Editing a nanobody against CorA

The target was the magnesium and cobalt transport protein CorA from Bacillota.

Target sequence, possibly a single domain of the protein: MNIRIKKSRDADKRKTIWLPMEEDKLEEISNELGIEMTTEPNAYIDGSMDERFSKIFGYRDVNIDELNYLMKRLDSFDSREIGKFYATIFGEKLEKMDDLINLTFNMHCYSLVNNFSDLDKLGKDLYLTEKG

Starting nanobody, numbered sequentially rather than by an antibody scheme: QVQLQESGGGLVQAGGSLRLSCTASGRTSSLYVMGWFRQAPGKDREFVAAIRLRFGSSDNAGSVKGRFTISRDNAKNTVYLQMNSLKPEDTAVYYCAAEGLFYTANPEWYEYWGQGTQVTVSS

Computed backbone of the complex, before any changes:
Amino acid sequence: MNIRIKKSRDADKRKTIWLPMEEDKLEEISNELGIEMTTEPNAYIDGSMDERFSKIFGYRDVNIDELNYLMKRLDSFDSREIGKFYATIFGEKLEKMDDLINLTFNMHCYSLVNNFSDLDKLGKDLYLTEKG
Amino acid sequence: QVQLQESGGGLVQAGGSLRLSCTASGRTSSLYVMGWFRQAPGKDREFVAAIRLRFGSSDNAGSVKGRFTISRDNAKNTVYLQMNSLKPEDTAVYYCAAEGLFYTANPEWYEYWGQGTQVTVSS
Repeated sequence: MNIRIKKSRDADKRKTIWLPMEEDKLEEISNELGIEMTTEPNAYIDGSMDERFSKIFGYRDVNIDELNYLMKRLDSFDSREIGKFYATIFGEKLEKMDDLINLTFNMHCYSLVNNFSDLDKLGKDLYLTEKG
Repeated sequence: QVQLQESGGGLVQAGGSLRLSCTASGRTSSLYVMGWFRQAPGKDREFVAAIRLRFGSSDNAGSVKGRFTISRDNAKNTVYLQMNSLKPEDTAVYYCAAEGLFYTANPEWYEYWGQGTQVTVSS
């Protein structure tokens, strides 16, 4: 996943990175950007070349270590699973990183029955955008 | 499997100091983070401190910042919690915890737990 990262919303310095990455590389980039590796939100997502990601996740405070772990989880998903992941986030209005990571372990627990038309359309749009 | 064993708890007067230890045994090479949580009677388990074992970066809850210091000795598979300027509100059972995958203050993500050690701070 191609992601623009800053230390904070107000920071001038930014870097476009590819996640997931190895912890040594993440440490190196974090030091370059002045990001302290805490358990609190410590970085800001300033968009992505992936419009699907930007639409769902862009422009928010995150913990960069947690974000990297989420990306490791998603790296094992096929395109159908990715589409379902994004559609479920939209339909269930999941925002917290803990809930997003938990969803990657519980994909089988969700159905697109409620708001089926909206969730199905979102999933298809995001899927077609990635293939495009 | 990983087993965690805490030690160093006890009774101390307010303003005093204690040092807690937690030694990990078993498949310890898989661990990313170790930390300390505490639970006072009738309250939820709360984050105290955590340290990334490989990188040494640490974090503390706001309520203990400047008073408690987490540290590590990787050769002994041990982490320490140095508790200074203790207050009666620090009275709790202190738990060591470990996680293999990511750095978090949320106790729900920690896979391995010690049995806990009582810390009682008298006024």

All structures described here were modeled, and all binding outcomes were predicted from them rather than measured.

Adding Arg52Asn+Thr104Arg to the starting binder was predicted to make binding much weaker. Arg52, in the CDR2 loop, had formed a salt bridge with target Glu27 and rested against Met37, whereas Thr104, in CDR3, only grazed target Thr39 and Glu66. A short, neutral asparagine could not supply that bridge, and the new arginine may have crowded CDR3. The variant had no reliable placement on the target, so both explanations remained inferences.

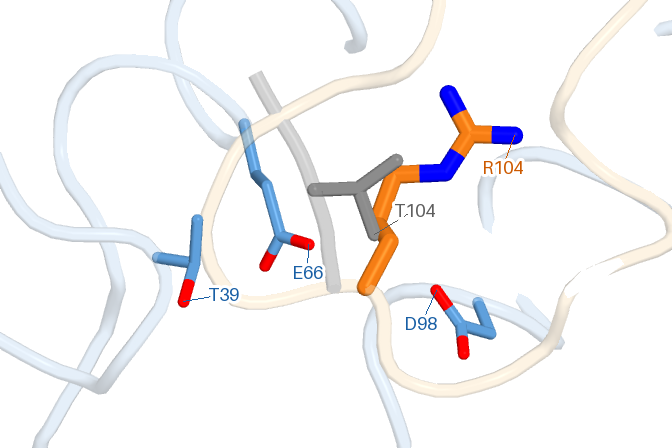
Thr104Arg overlaid on the earlier design's pose, with the old side chain in gray, the new one in orange and target Thr39, Glu66 and Asp98 in blue. Each close-up shows one of several predicted models, with close polar atoms joined by dashes; the description keeps to bonds found in a majority of the models.

With Phe102Met+Trp109Ala, computed binding came out far weaker than for the starting design. Phe102 had lain against target Glu66, Tyr69 and Ile101, while Trp109 covered target Ile101 and Asn102 and hydrogen-bonded to Asp98. No dependable complex emerged, but removing both CDR3 rings plausibly stripped away much of the packing against this helical surface.

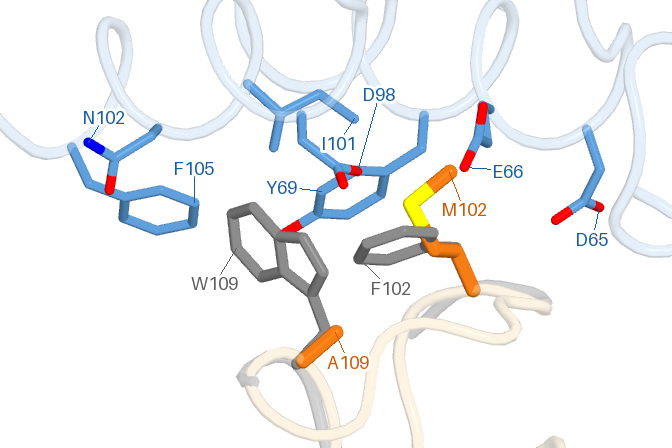
Phe102Met+Trp109Ala overlaid on the earlier pose, near target Tyr69, Asp98, Ile101 and Asn102.

The Tyr32Leu+Arg52Lys+Thr104Glu variant was expected to bind much less strongly, and its position on the target was uncertain. In CDR1, leucine lacked the hydroxyl of Tyr32, which had hydrogen-bonded to target Asp65. Lysine kept the charge of Arg52 without its broad guanidinium group, and Glu104 may have brought a negative charge too near target Glu66.

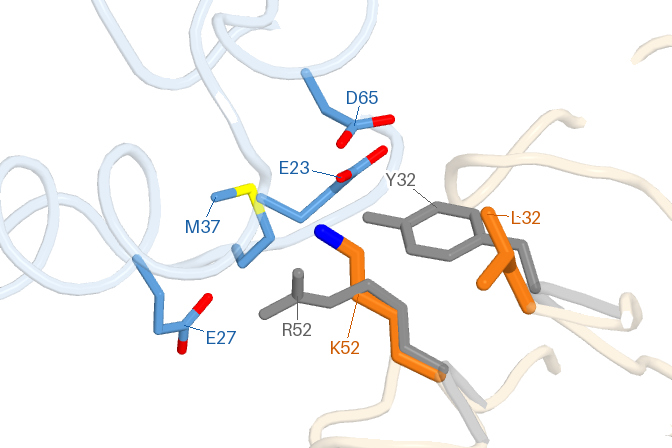
Arg52Lys and Tyr32Leu overlaid on the earlier pose, with target Glu23, Glu27, Met37 and Asp65.

The complex with the binder bearing Asp59Glu+Phe102Leu was predicted to be far looser than the starting one. Asp59 in CDR2 had sat against target Thr38 and hydrogen-bonded to the backbone and side chain of Thr39. Such bonds depend on exact reach, which an extra methylene could upset, while Leu102 offered target Tyr69 no aromatic face. The model was too uncertain to confirm either effect.

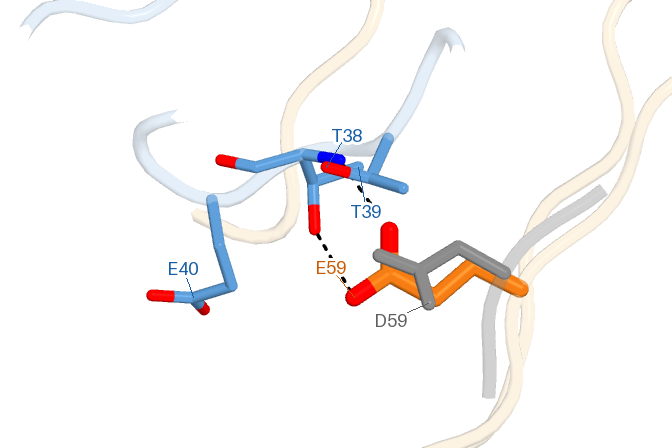
Asp59Glu beside target Thr38, Thr39 and Glu40.

Adding Tyr32Asn+Leu101Lys+Asn106Arg was expected to weaken binding. In CDR3, Lys101 still leaned on target Tyr69, and Arg106 replaced a hydrogen bond to target Asp98 with salt bridges to Glu66 and Asp98. The binder's Arg52 also gained a bridge to target Asp65, though it left Met37. However, Asn32 merely brushed target Glu23, and the hydrogen bonds to Asp65 from binder Tyr32 and the Tyr103 backbone were gone. The new charge pairs apparently did not repay those losses.

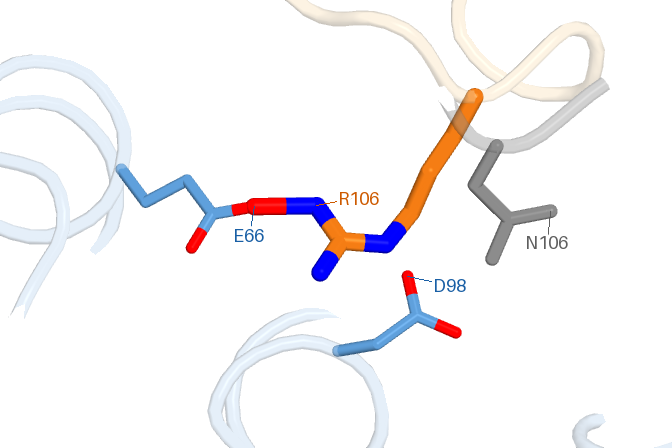
Asn106Arg with target Glu66 and Asp98.

With Phe55Tyr+Thr104Ser+Ala105Pro, predicted binding was much weaker than for the starting design. Phe55 in CDR2 had rested on target Glu23 and Glu27, and Ala105 in CDR3 on target Thr39. The tyrosine and serine were modest changes, but proline restricts the backbone and may have bent CDR3 out of shape. Without a trustworthy bound structure, the cause stayed open.

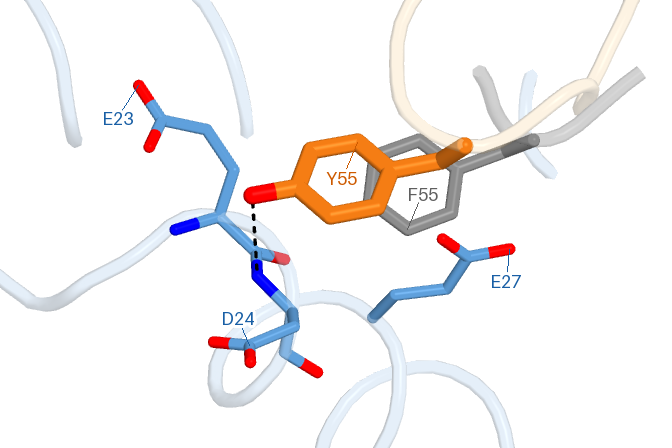
Phe55Tyr with target Glu23, Asp24 and Glu27.

The Phe102Asn+Ala105Phe variant was predicted to bind far less strongly and found no settled position. A small polar amide was probably a poor substitute for the ring that had met target Tyr69 and Ile101. The ring added at binder position 105 may also have been too large for the place alanine had occupied against target Thr39.

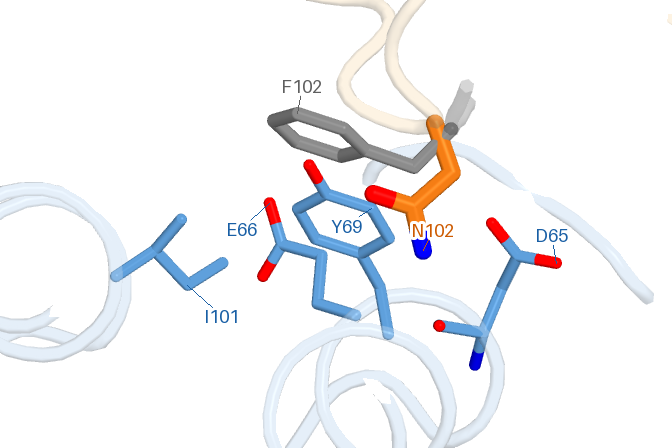
Phe102Asn overlaid on the earlier pose, with target Asp65, Glu66, Tyr69 and Ile101.

The modeled complex with the binder bearing Tyr103His+Thr104Ser+Ala105Pro was much looser, and its geometry was unreliable. Tyr103 in CDR3 had lain along the target loop of Met37, Thr38 and Thr39, with its backbone hydrogen-bonded to Asp65. Histidine offered a smaller, more polar surface, and the nearby proline could have displaced that backbone.

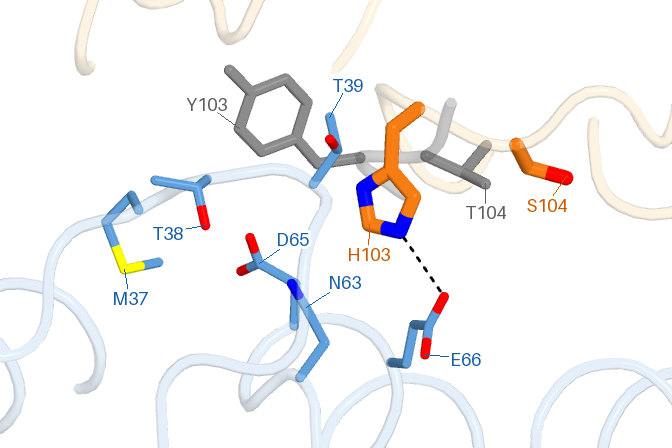
Tyr103His and Thr104Ser near target Met37, Thr38, Thr39, Asp65 and Glu66.

Adding Tyr32Asp+Ser57Glu was predicted to weaken binding greatly. Tyr32 had both touched and hydrogen-bonded to target Asp65, while Ser57 in CDR2 had only skimmed target Met37. Both edits brought negative charge toward an already acidic surface, so repulsion was a reasonable inference, although no credible complex was available to show it.

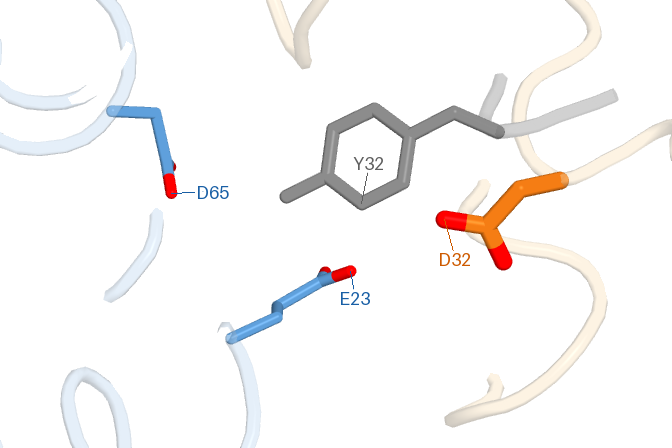
Tyr32Asp with target Glu23 and Asp65.

With Phe55Tyr+Leu101Phe+Tyr103Arg, computed binding came out far weaker than for the starting design, still the best design so far. Leu101 had contacted target Tyr69, where a rigid ring might fit less easily. Arg103 put a charge where tyrosine had met the target's uncharged Met37, Thr38 and Thr39. The new contacts could not be established, but adding positive charge against this acidic site was evidently not sufficient.

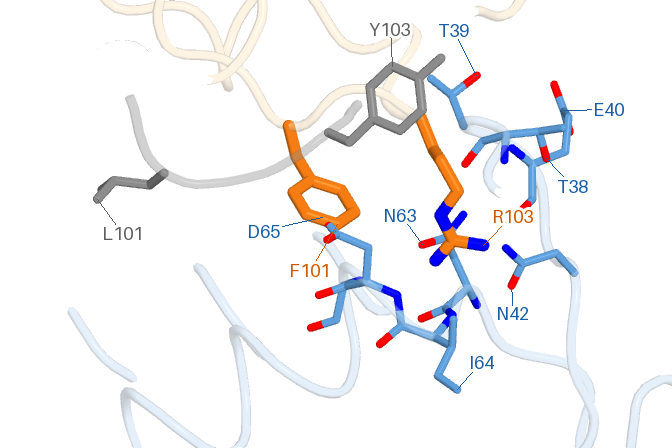
Tyr103Arg and Leu101Phe overlaid on the earlier pose, near target Thr38, Thr39, Glu40, Asp65 and Glu66.

The Arg54Lys+Phe55Tyr+Tyr103Leu variant was predicted to bind much more strongly and became the best design so far. In CDR2, Lys54 kept the salt bridge to target Asp24 and added contact with Glu23. Tyr55 preserved the ring's packing against target Glu23 and Glu27 and now also touched and hydrogen-bonded to Asp24. Leu103 retained the contacts with the target's Met37 to Thr39 loop and the backbone bond to Asp65, so these did not require a ring.

Elsewhere on the binder, Tyr32 settled against target Glu23, Arg52 formed a salt bridge with that same glutamate, and Phe47 reached target Thr39. The gain plausibly came from fuller engagement of the acidic helix. No single edit could take the credit, particularly as Phe55Tyr had also appeared in variants that fared badly. All three edits were carried forward.

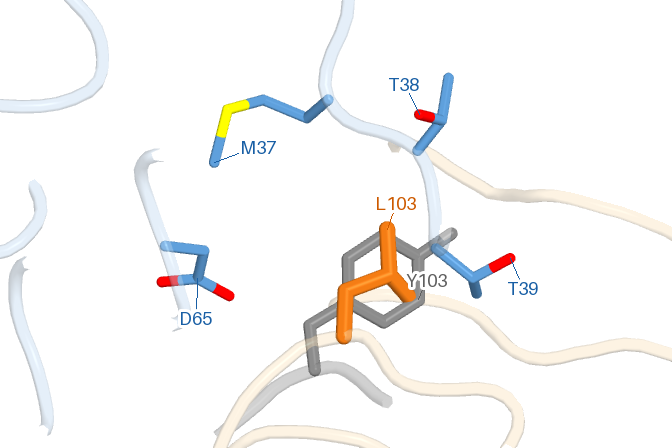
Tyr103Leu with target Met37, Thr38, Thr39 and Asp65.

The complex with the binder bearing Tyr55Asn+Leu103Tyr was expected to be far looser than with the best design so far, and it could not be modeled with confidence. Asparagine was probably too small to span target Glu23, Asp24 and Glu27 as Tyr55 had. Tyr103 had been tolerated in the starting design, which cast suspicion on the loss of the ring at 55, though the reversion may also have contributed.

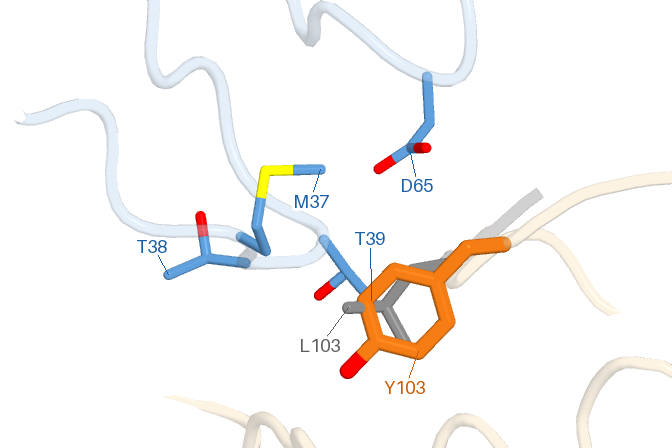
Leu103Tyr with target Met37, Thr38, Thr39 and Asp65.

Adding Arg52Leu+Asn106Gly was predicted to make binding much weaker. Leucine could not reproduce the salt bridges from Arg52 to target Glu23 and Glu27, and glycine had no side chain to hydrogen-bond to target Asp98. Losing polar anchors in both CDR2 and CDR3 may explain why no clear binding arrangement emerged.

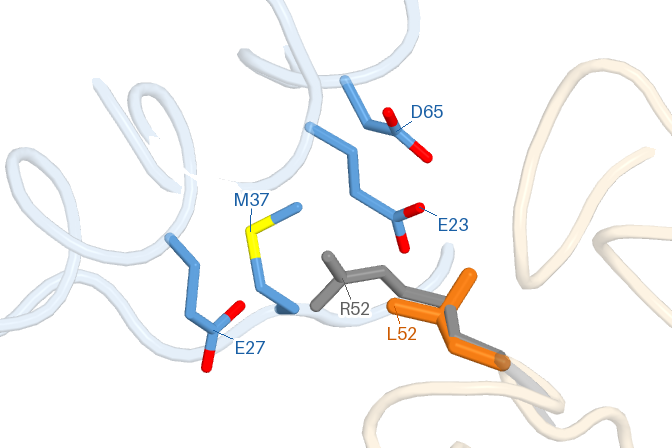
Arg52Leu overlaid on the earlier pose, with target Glu23, Glu27, Met37 and Asp65.

With Val33Thr+Glu99Asn, computed binding came out stronger than for the best design so far, and both edits were kept. Neither position 33 in CDR1 nor position 99 in CDR3 made lasting contact with the target, before or after. Binder Ala105 regained its contact with target Thr39, while Phe47 left that residue and Leu103 left target Met37. These small shifts did not explain the gain. Removing a negative charge may have eased repulsion from the acidic target, or the edits may have altered how the loops were supported.

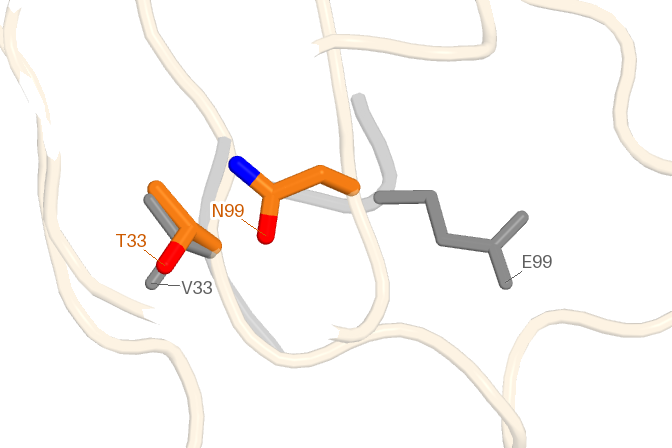
Val33Thr+Glu99Asn, with no target residue near enough to be drawn.

The Asp59Glu+Leu103Ile+Thr104Pro variant was expected to bind far less strongly than this updated design. Lengthening Asp59 again risked its hydrogen bonds to target Thr39. Isoleucine branches close to the main chain, and together with an adjacent proline it could have strained the backbone bond from binder position 103 to target Asp65. The modeled placement was too doubtful to separate these possibilities.

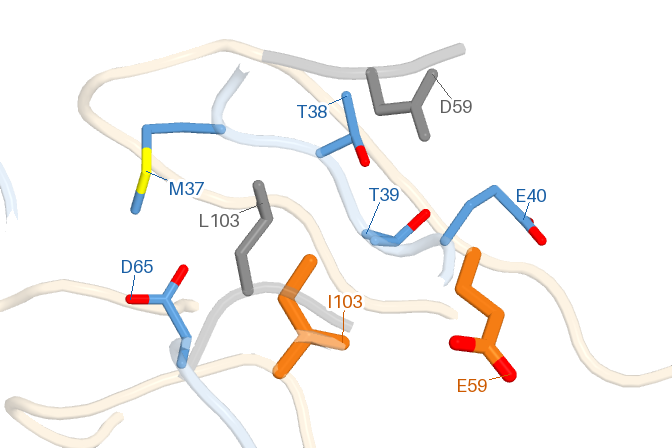
Leu103Ile and Asp59Glu with target Met37, Thr38, Thr39, Glu40 and Asp65.

The complex with the binder bearing Leu101Lys+Phe102Ile+Asn106Asp was predicted to be much looser. Lys101 maintained contact with target Tyr69, but Ile102 touched only that tyrosine, where Phe102 had also reached Asp65, Glu66 and Ile101. Asp106 replaced a hydrogen bond to target Asp98 with a close approach of like charges. Binder Trp109 gained packing against target Tyr69 but lost it against Asp98 and Asn102, and Phe47 returned to target Thr39. Reduced packing and local repulsion together offered a likely explanation.

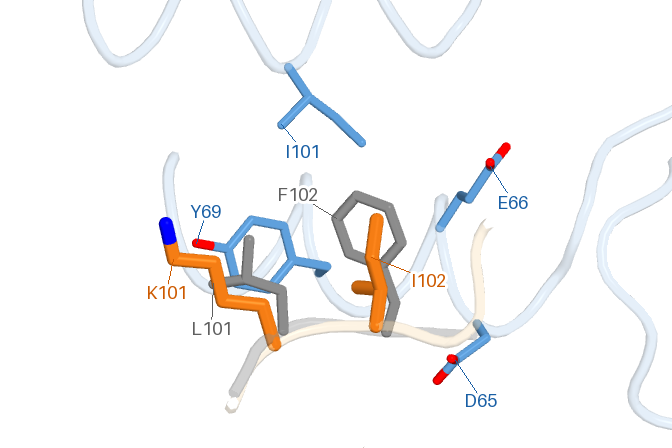
Phe102Ile and Leu101Lys with target Asp65, Glu66, Tyr69 and Ile101.

Adding Phe102Met+Leu103Asp was expected to weaken binding greatly, and it yielded no convincing complex. Flexible methionine lacked the flat face that Phe102 had presented to the target helices. Aspartate replaced the nonpolar contact of Leu103 with target Thr38 and Thr39, and it probably placed a carboxylate near target Asp65. Neither edit was kept.

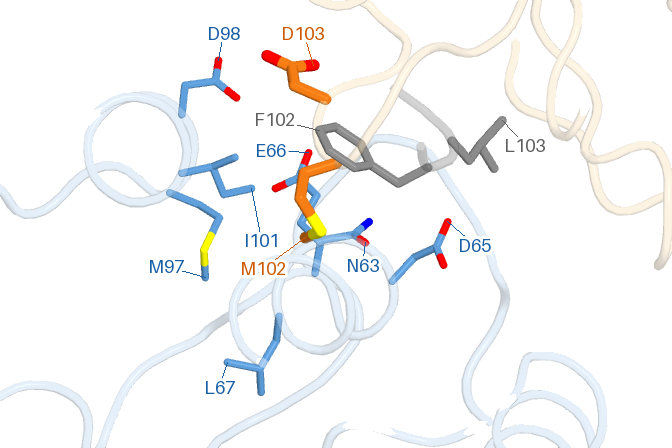
Phe102Met+Leu103Asp overlaid on the earlier pose, near target Asp65, Glu66, Asp98 and Ile101.

The best design overall carried Val33Thr+Arg54Lys+Phe55Tyr+Glu99Asn+Tyr103Leu. It was predicted to bind far more strongly than the starting nanobody, and its interface was modeled with confidence.

Final sequence: QVQLQESGGGLVQAGGSLRLSCTASGRTSSLYTMGWFRQAPGKDREFVAAIRLKYGSSDNAGSVKGRFTISRDNAKNTVYLQMNSLKPEDTAVYYCAANGLFLTANPEWYEYWGQGTQVTVSS

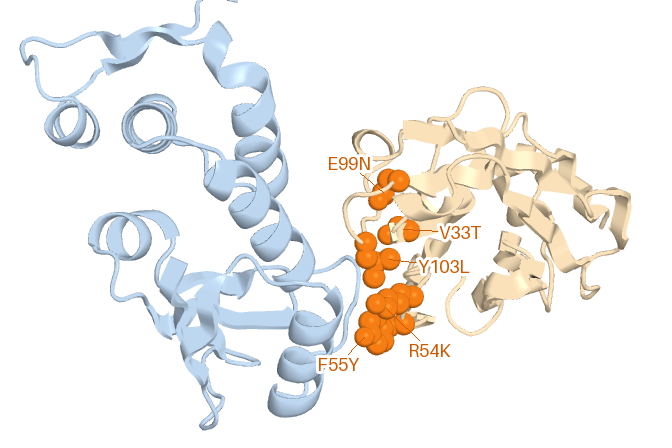
The whole final complex, with the target in pale blue, the binder in pale orange and the side chains that differ from the start as orange spheres.

Taken together, the predictions favored a binder that met the target's carboxylates with well-placed positive charges, hydrogen-bond donors and aromatic rings. Against the target helix bearing Glu23, Asp24 and Glu27, this meant arginine at binder position 52, lysine at 54 and tyrosine at 55, with Tyr32 linking target Glu23 and Asp65. At the target's Thr38 and Thr39, they favored a short aspartate at 59, a small alanine at 105, and leucine at 103 with its backbone bonded to target Asp65. The helical surface around target Tyr69 and Ile101 was best served by the binder's nonpolar Leu101, Phe102 and Trp109, with neutral Asn106 facing target Asp98. Away from direct contact, binder Thr33 and Asn99 were favored as a pair.

The predictions disfavored variants that added acidic residues near the target's carboxylates, removed the rings at binder positions 32, 55, 102 or 109, replaced Arg52, lengthened Asp59 or put proline at 104 or 105. Because every variant combined several edits, these preferences were firmer for the combinations than for any one position.